The target was a bacterial DUF3800 domain-containing protein.

Target sequence: MKQCAYFFLDESGNFDFSAKGSRYFLLTSVSMKRPFLATRTMDDYKHDCLEYGLNLEYFHCYRDGRDVRRRVFDLIARYLDGMCIDCLVIEKARTDTVLREDRRFYPELLSHLLKLVLPTELETDGVEKVIVITDTIPVNKKRKAAEKAVRTALHSVLPPGIKYHILHHQSRSHYGLQVADYCCWAIFRKWQTGENAWYDHIKPAVRNELELFRNRS

Starting nanobody, numbered sequentially along its chain: EVQLVESGGGLVQAGGSLRLFCAASGFTVSKHLMAWLRQAPGKRREWVAYISERGLLAYADSVRDRFTISRDNAKNTVSLQMNSLKPEDTAIYFCAAQPTADSGVLGSNGANFHWGQGTQVTVSS

Here is the predicted structure of the unmutated complex.
Amino acid sequence: MKQCAYFFLDESGNFDFSAKGSRYFLLTSVSMKRPFLATRTMDDYKHDCLEYGLNLEYFHCYRDGRDVRRRVFDLIARYLDGMCIDCLVIEKARTDTVLREDRRFYPELLSHLLKLVLPTELETDGVEKVIVITDTIPVNKKRKAAEKAVRTALHSVLPPGIKYHILHHQSRSHYGLQVADYCCWAIFRKWQTGENAWYDHIKPAVRNELELFRNRS
Amino acid sequence: EVQLVESGGGLVQAGGSLRLFCAASGFTVSKHLMAWLRQAPGKRREWVAYISERGLLAYADSVRDRFTISRDNAKNTVSLQMNSLKPEDTAIYFCAAQPTADSGVLGSNGANFHWGQGTQVTVSS
Repeated sequence: MKQCAYFFLDESGNFDFSAKGSRYFLLTSVSMKRPFLATRTMDDYKHDCLEYGLNLEYFHCYRDGRDVRRRVFDLIARYLDGMCIDCLVIEKARTDTVLREDRRFYPELLSHLLKLVLPTELETDGVEKVIVITDTIPVNKKRKAAEKAVRTALHSVLPPGIKYHILHHQSRSHYGLQVADYCCWAIFRKWQTGENAWYDHIKPAVRNELELFRNRS
Repeated sequence: EVQLVESGGGLVQAGGSLRLFCAASGFTVSKHLMAWLRQAPGKRREWVAYISERGLLAYADSVRDRFTISRDNAKNTVSLQMNSLKPEDTAIYFCAAQPTADSGVLGSNGANFHWGQGTQVTVSS
């Protein structure tokens, strides 16, 4: 039986390393297998919202109101058995100065995340192809650097017989990226503010949650 | 050819400490991502900590501020200092080395780590 492994990537936090920026930066992978039942149910719920007169064009956890958040986390929680969530967490104050000030920051994190995730997924169920889906990066040079980092990480980890695709979509047009947005935001809230309520909805599917930094000592 | 041998496991009471060691032969630990993973009975293997060839560190949230991974290049070893141990830390702990992008000395299996046999850590209440 031929299988594709799907990974939806999202990040939370900003690249502002000053005291005004967020304390943490997160990069999250949500693996899902077809059929994407959570995304189908989110599509139904979005249309229910539109029919009620709520102008909800897409799901974005940071912006969405409390009732929408609760409903979407409930829908995601229903289908956690089909998901694995892996996250790298960076405390900005502890990041290597070269890493934070170099255009290598995001590509380096992508490489570490994929090296964390792919070996475990590839040992399971005869996976023949890997599909990585990320948000569209508006700056063409940064998009090419991110794609190169994903490709490099895949080549370093994948056996020669495993094929792959890298897809860039706007998150507003892809429910899988919106699921990743919700999951990443829930983990971000836990690290940034200590709020666990949303994290508890997805906690059963959180496999790896690692803080990455360079030790100064 | 390539070997990883873990040691330092044992029985310890909650709140205690242990230090695990991983002796590597057949390759140079400083050239590879080195990791500690653990597996409790009936559970999946999980990442505990790693140190990359560039010196980047990662720790699972569950062990943050309690465990410290380190590398001794002169002895070609990796160690894991485990403090404030809890019963949920009970597991078999594995040392692992990841192949490099250039088909490193660790062989050609790019999807998988090279593993030791593991060392048992048991934390009693």

All structures and binding effects described here were computed, not measured.

With R54Y in place, the binder was predicted to bind far worse than the starting design, which remained the current lead. In CDR2, Arg54 had formed a salt bridge with target Glu108 and a backbone hydrogen bond to target Arg214. The variant could not be placed reliably on the target, so a poor fit for the aromatic ring was only an inference.

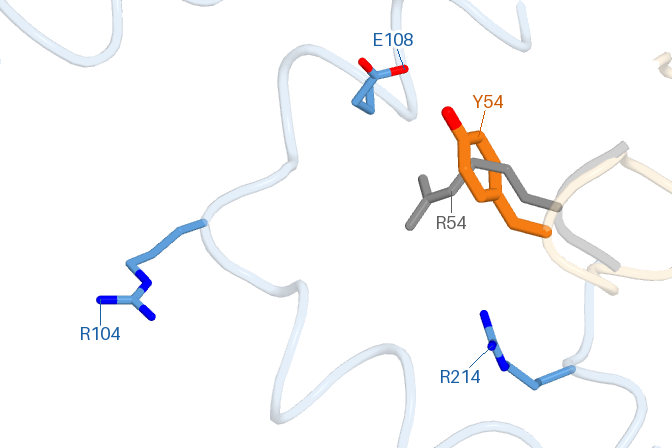
R54Y near target Arg104, Glu108 and Arg214, with the old side chain gray, the new one orange and target residues blue. Dashes in these pictures mark polar contacts in a single prediction; the text goes by what most predictions agree on, which may be fewer bonds.

The Q98I variant was predicted to bind far more tightly and became the current lead. In CDR3, Gln98 had rested against target Lys115, whereas Ile98 also reached target Pro119. A branched hydrocarbon probably suited the proline ring and the lysine's aliphatic stem better than a polar amide did. Binder Asn112 also gained contacts with target Ser156, Val157 and Leu158.

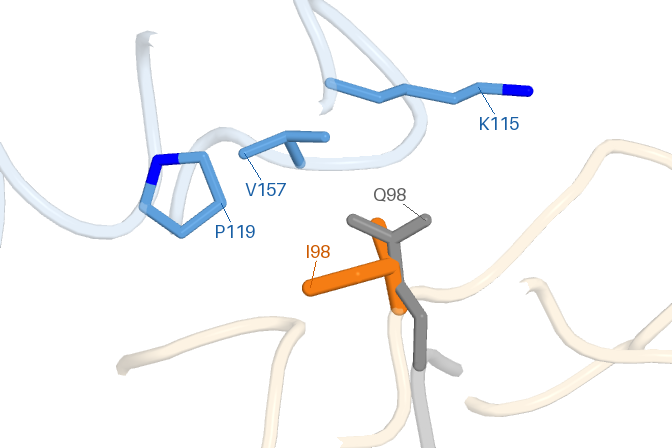
Q98I with target Lys115, Pro119 and Val157.

The design carrying Y59P and A111G was modelled to associate about as readily as the current lead and was not kept. In CDR2, Pro59 preserved the tyrosine's backbone hydrogen bond with target Glu211 and its contact with target Phe213, suggesting that the aromatic ring was dispensable. In CDR3, Gly111 gained a backbone hydrogen bond with target Leu158, while neighbouring Asn112 lost its recently acquired contacts.

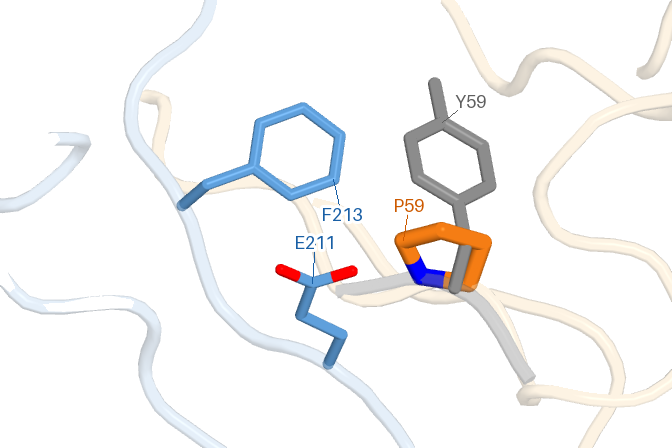
Y59P beside target Glu211 and Phe213.

R54N with N112R appeared to have little effect on predicted binding, so the current lead stood. Binder Asn54 offered a backbone hydrogen bond to target Arg214 but no salt bridge to Glu108. Binder Arg112 retained most of the asparagine's contacts along target residues 155 to 158, which may explain why it was tolerated.

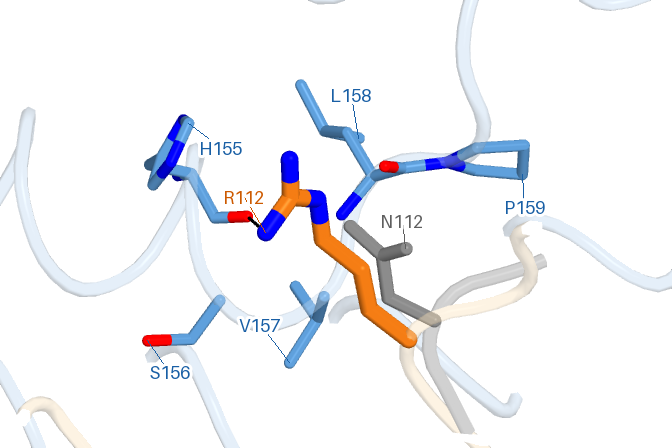
N112R against the target stretch from His155 to Pro159.

A58L seemed to diminish predicted affinity and was dropped. In CDR2, Ala58 had sat against Leu210 and Leu212 on a target strand. Leucine kept both and reached target Leu88, but binder Tyr50 lost its own contacts with that strand. The larger side chain probably crowded its neighbour, even though its chemistry matched the hydrophobic surface.

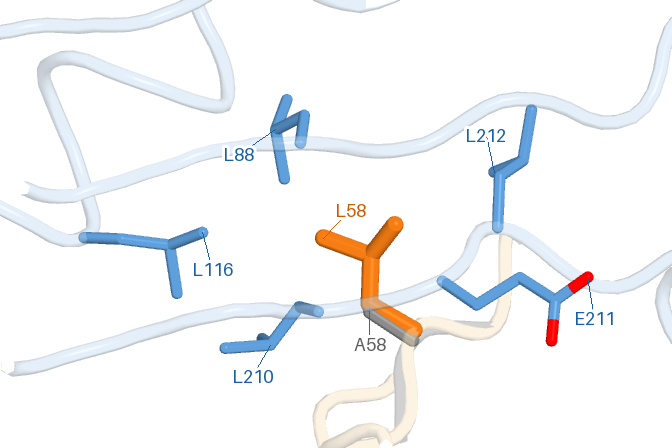
A58L among target Leu88, Leu116, Leu210 and Leu212.

With A58I and G110S in place, the binder was expected to bind worse than the current lead, and neither change was kept. Binder Ile58 added contacts with target Leu88 and Leu116, while position 110 in CDR3 stayed peripheral. Binder Tyr50 again lost target Leu210 and Leu212, and binder Asp61 lost its salt bridge with target Lys190. Crowding was again plausible, although the changes were not separated.

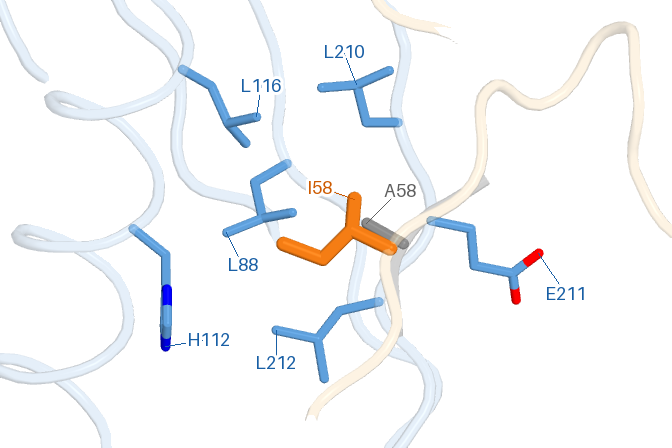
A58I among target Leu88, Leu116, Leu210 and Leu212.

The variant combining L33S and Y50L was predicted to bind far less tightly than the current lead and was set aside. In CDR2, Tyr50 had hydrogen-bonded to target His112 and lain against His112, Leu210 and Leu212, whereas leucine only grazed target Leu116. In CDR1, Leu33 had made marginal contact, and serine made none that persisted. Losing the tyrosine's ring and hydroxyl was the likelier cause, though unproven.

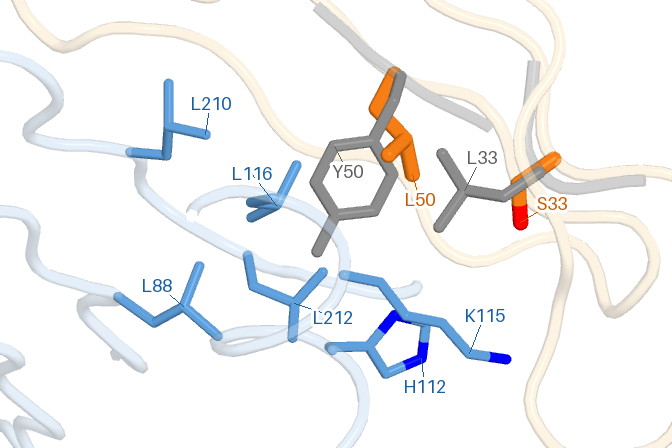
Y50L and L33S with target His112, Lys115, Leu116, Leu210 and Leu212.

The design with N112R and F113Y, both in CDR3, was computed to associate more readily and became the current lead. Binder Tyr113 kept the phenylalanine's packing against target Pro119 and Val157 and added a hydrogen bond to target Glu123. Binder Arg112 kept only the asparagine's bond to the backbone of target His155, while binder Leu106 and Ala111 settled against target Pro160 and Pro159, respectively. A hydroxyl meeting a carboxylate offered a reasonable explanation, but the gain belonged to the pair.

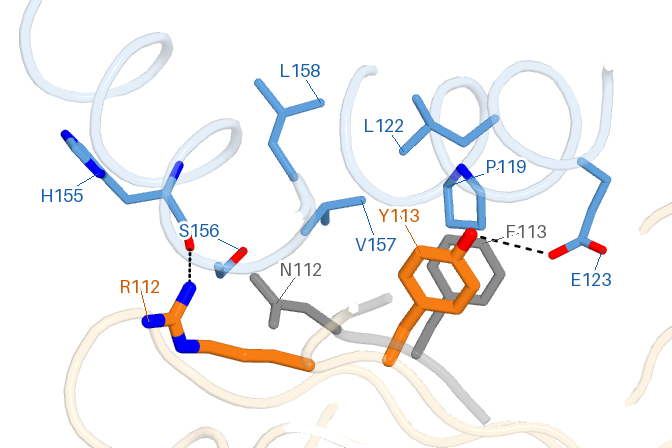
N112R and F113Y with target Pro119, Glu123, His155 and Val157.

Together, Y50K, L57F, Y59F and T100A appeared to impair predicted binding severely and were discarded. Binder Leu57 and Tyr59 had paired with the target backbone at Phe213 and Glu211, while Thr100 in CDR3 had only brushed target Ser156. No dependable complex emerged to show the new contacts. Replacing binder Tyr50 with a charge beside the target's leucines was one possible cause.

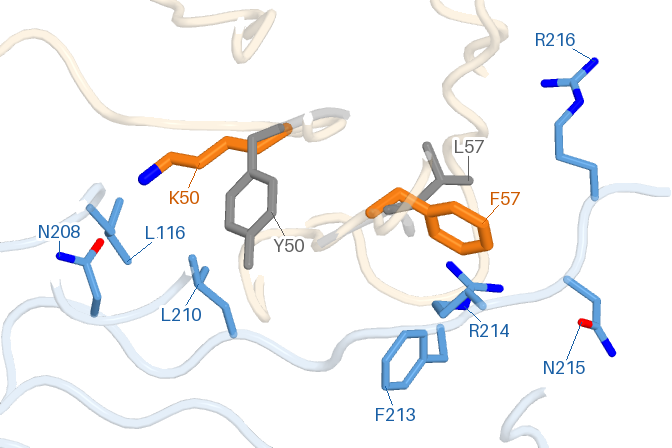
L57F and Y50K near target Leu116, Leu210, Phe213 and Asn215.

L33W, S52Q, A111M and Y113N seemed to diminish computed affinity greatly, leaving the current lead in place. Binder Trp33 gained packing against target His112 and Lys115, binder Met111 reached target Leu122 and Val157, and position 52 in CDR2 remained marginal. Binder Asn113, however, gave up the tyrosine's packing and its hydrogen bond to target Glu123, and binder Trp47 and Ile98 lost target Lys115. These losses may have outweighed the added hydrophobic contacts.

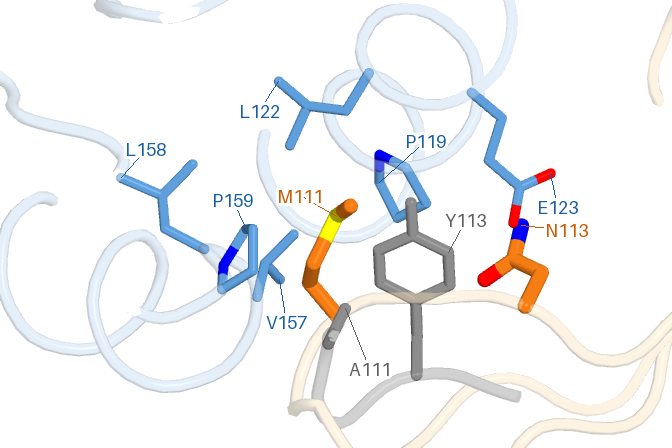
A111M and Y113N with target Pro119, Leu122, Glu123, Val157 and Pro159.

With R54W and L56V in CDR2, the binder was predicted to bind far worse than the current lead, and both changes were dropped. Binder Trp54 replaced the salt bridge to target Glu108 with a hydrogen bond and leaned on target Glu108 and His112. The shorter binder Val56 lost target Glu108 and Arg214 but gained Leu212. The result echoed R54Y, hinting that a large ring fitted poorly at position 54, though valine could have contributed.

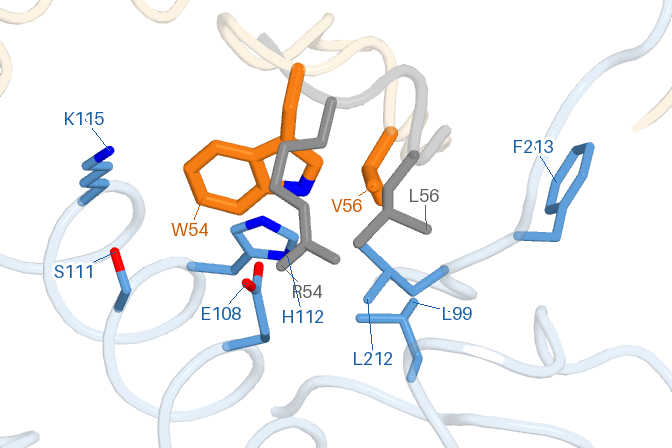
L56V and R54W near target Glu108, His112 and Leu212.

The variant with R54K and Y113W was modelled to bind less tightly than the current lead and was not retained. Binder Lys54 reproduced the arginine's contacts. Binder Trp113 still met target Pro119 but lost Val157 and the hydrogen bond to Glu123, which instead formed a salt bridge with binder Arg45. Binder Trp47 and Ile98 also lost target Lys115, so the larger indole may have disturbed the surrounding fit.

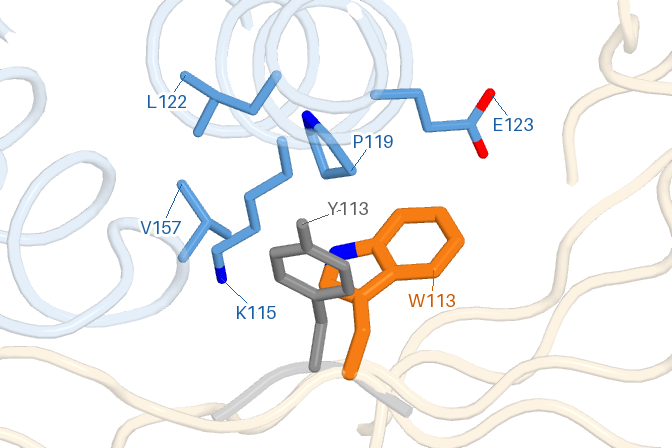
Y113W with target Lys115, Pro119, Glu123 and Val157.

The design bearing A58W and P99Q was predicted to associate far less readily than the current lead and was discarded. Binder Ala58 had fitted against target Leu210 and Leu212, while Pro99 in CDR3 had only skimmed the target. The new complex was too uncertain to interpret, but overfilling position 58 would have been consistent with the leucine and isoleucine designs.

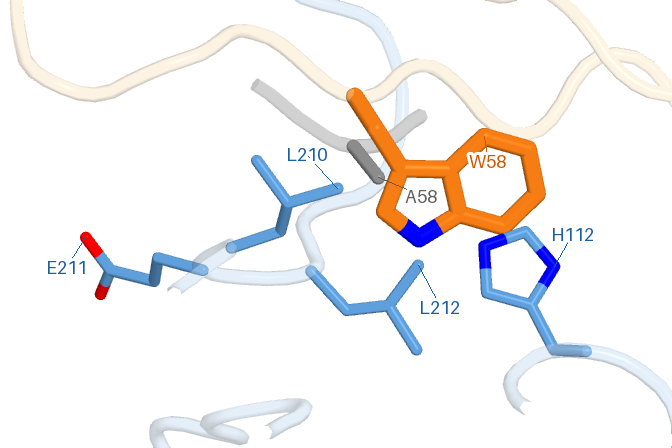
A58W beside target His112, Leu210 and Leu212.

R54S, L56I, Y59K and A111R together appeared to improve predicted binding, and this design became the current lead. Binder Ser54 gave up the salt bridge with target Glu108 but no longer put a positive charge near target Arg104. Binder Ile56 traded target Arg214 for the hydrophobic Leu99 and Leu212, and binder Lys59 preserved the tyrosine's contacts. Where binder Ala111 had touched target Pro159, arginine formed a salt bridge with target Glu123 and a hydrogen bond to the backbone of Leu122. Better packing and charge pairing may both have helped, but no single change could be credited.

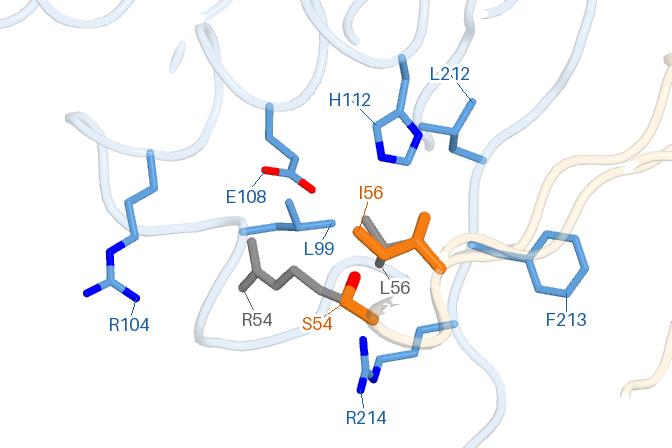
L56I and R54S with target Leu99, Arg104, Glu108, Leu212 and Arg214.

S54R seemed to leave predicted affinity about the same, so serine stayed. Binder Arg54 restored the salt bridge with target Glu108 but lay near the positive target residues Arg104 and Arg214, and binder Arg44 lost a hydrogen bond to target Pro204. Attraction and repulsion may have roughly cancelled. The reversal also suggested that serine had not driven the preceding gain.

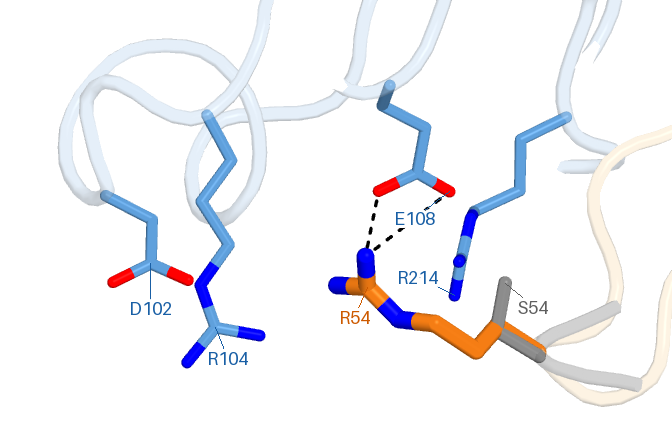
S54R near target Arg104, Glu108 and Arg214.

The best design overall carried R54S, L56I, Y59K, Q98I, A111R, N112R and F113Y, and was predicted to bind far better than the starting nanobody.

Final sequence: EVQLVESGGGLVQAGGSLRLFCAASGFTVSKHLMAWLRQAPGKRREWVAYISESGILAKADSVRDRFTISRDNAKNTVSLQMNSLKPEDTAIYFCAAIPTADSGVLGSNGRRYHWGQGTQVTVSS

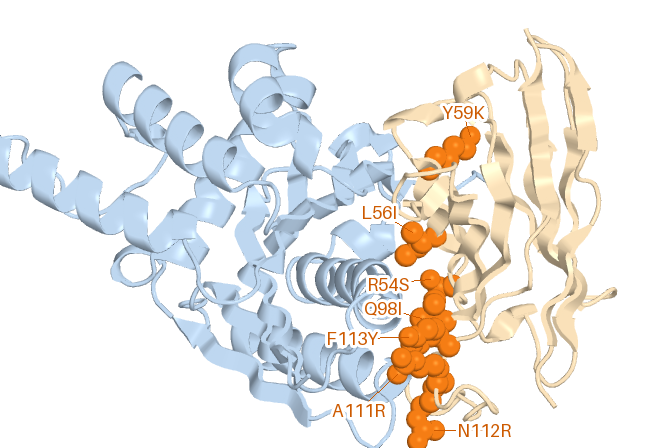
The whole final complex, with the target pale blue, the binder pale orange and side chains that differ from the start as orange spheres.

The predictions favored a binder whose residues 57, 59 and 61 paired through their backbones with the target strand from Glu209 to Phe213, with varied side chains tolerated at 59. Alongside, framework Trp47 covered target Leu116 and Leu210, and framework Asp61 paired with target Lys190. In CDR2, the favored arrangement was tyrosine at 50 against target His112, a small alanine at 58, and leucine or isoleucine at 56. Binder position 54 accepted serine or arginine and needed no salt bridge.

In CDR3, the predictions favored a branched hydrophobic residue at 98 against target Lys115 and Pro119, the clearest gain from a single change. Tyrosine at 113 and arginine at 111, both engaging target Glu123, were favored in combination with other changes. The features to avoid were large rings at binder position 54, added bulk at 58 and, on the evidence of combined changes only, loss of the tyrosines at 50 and 113.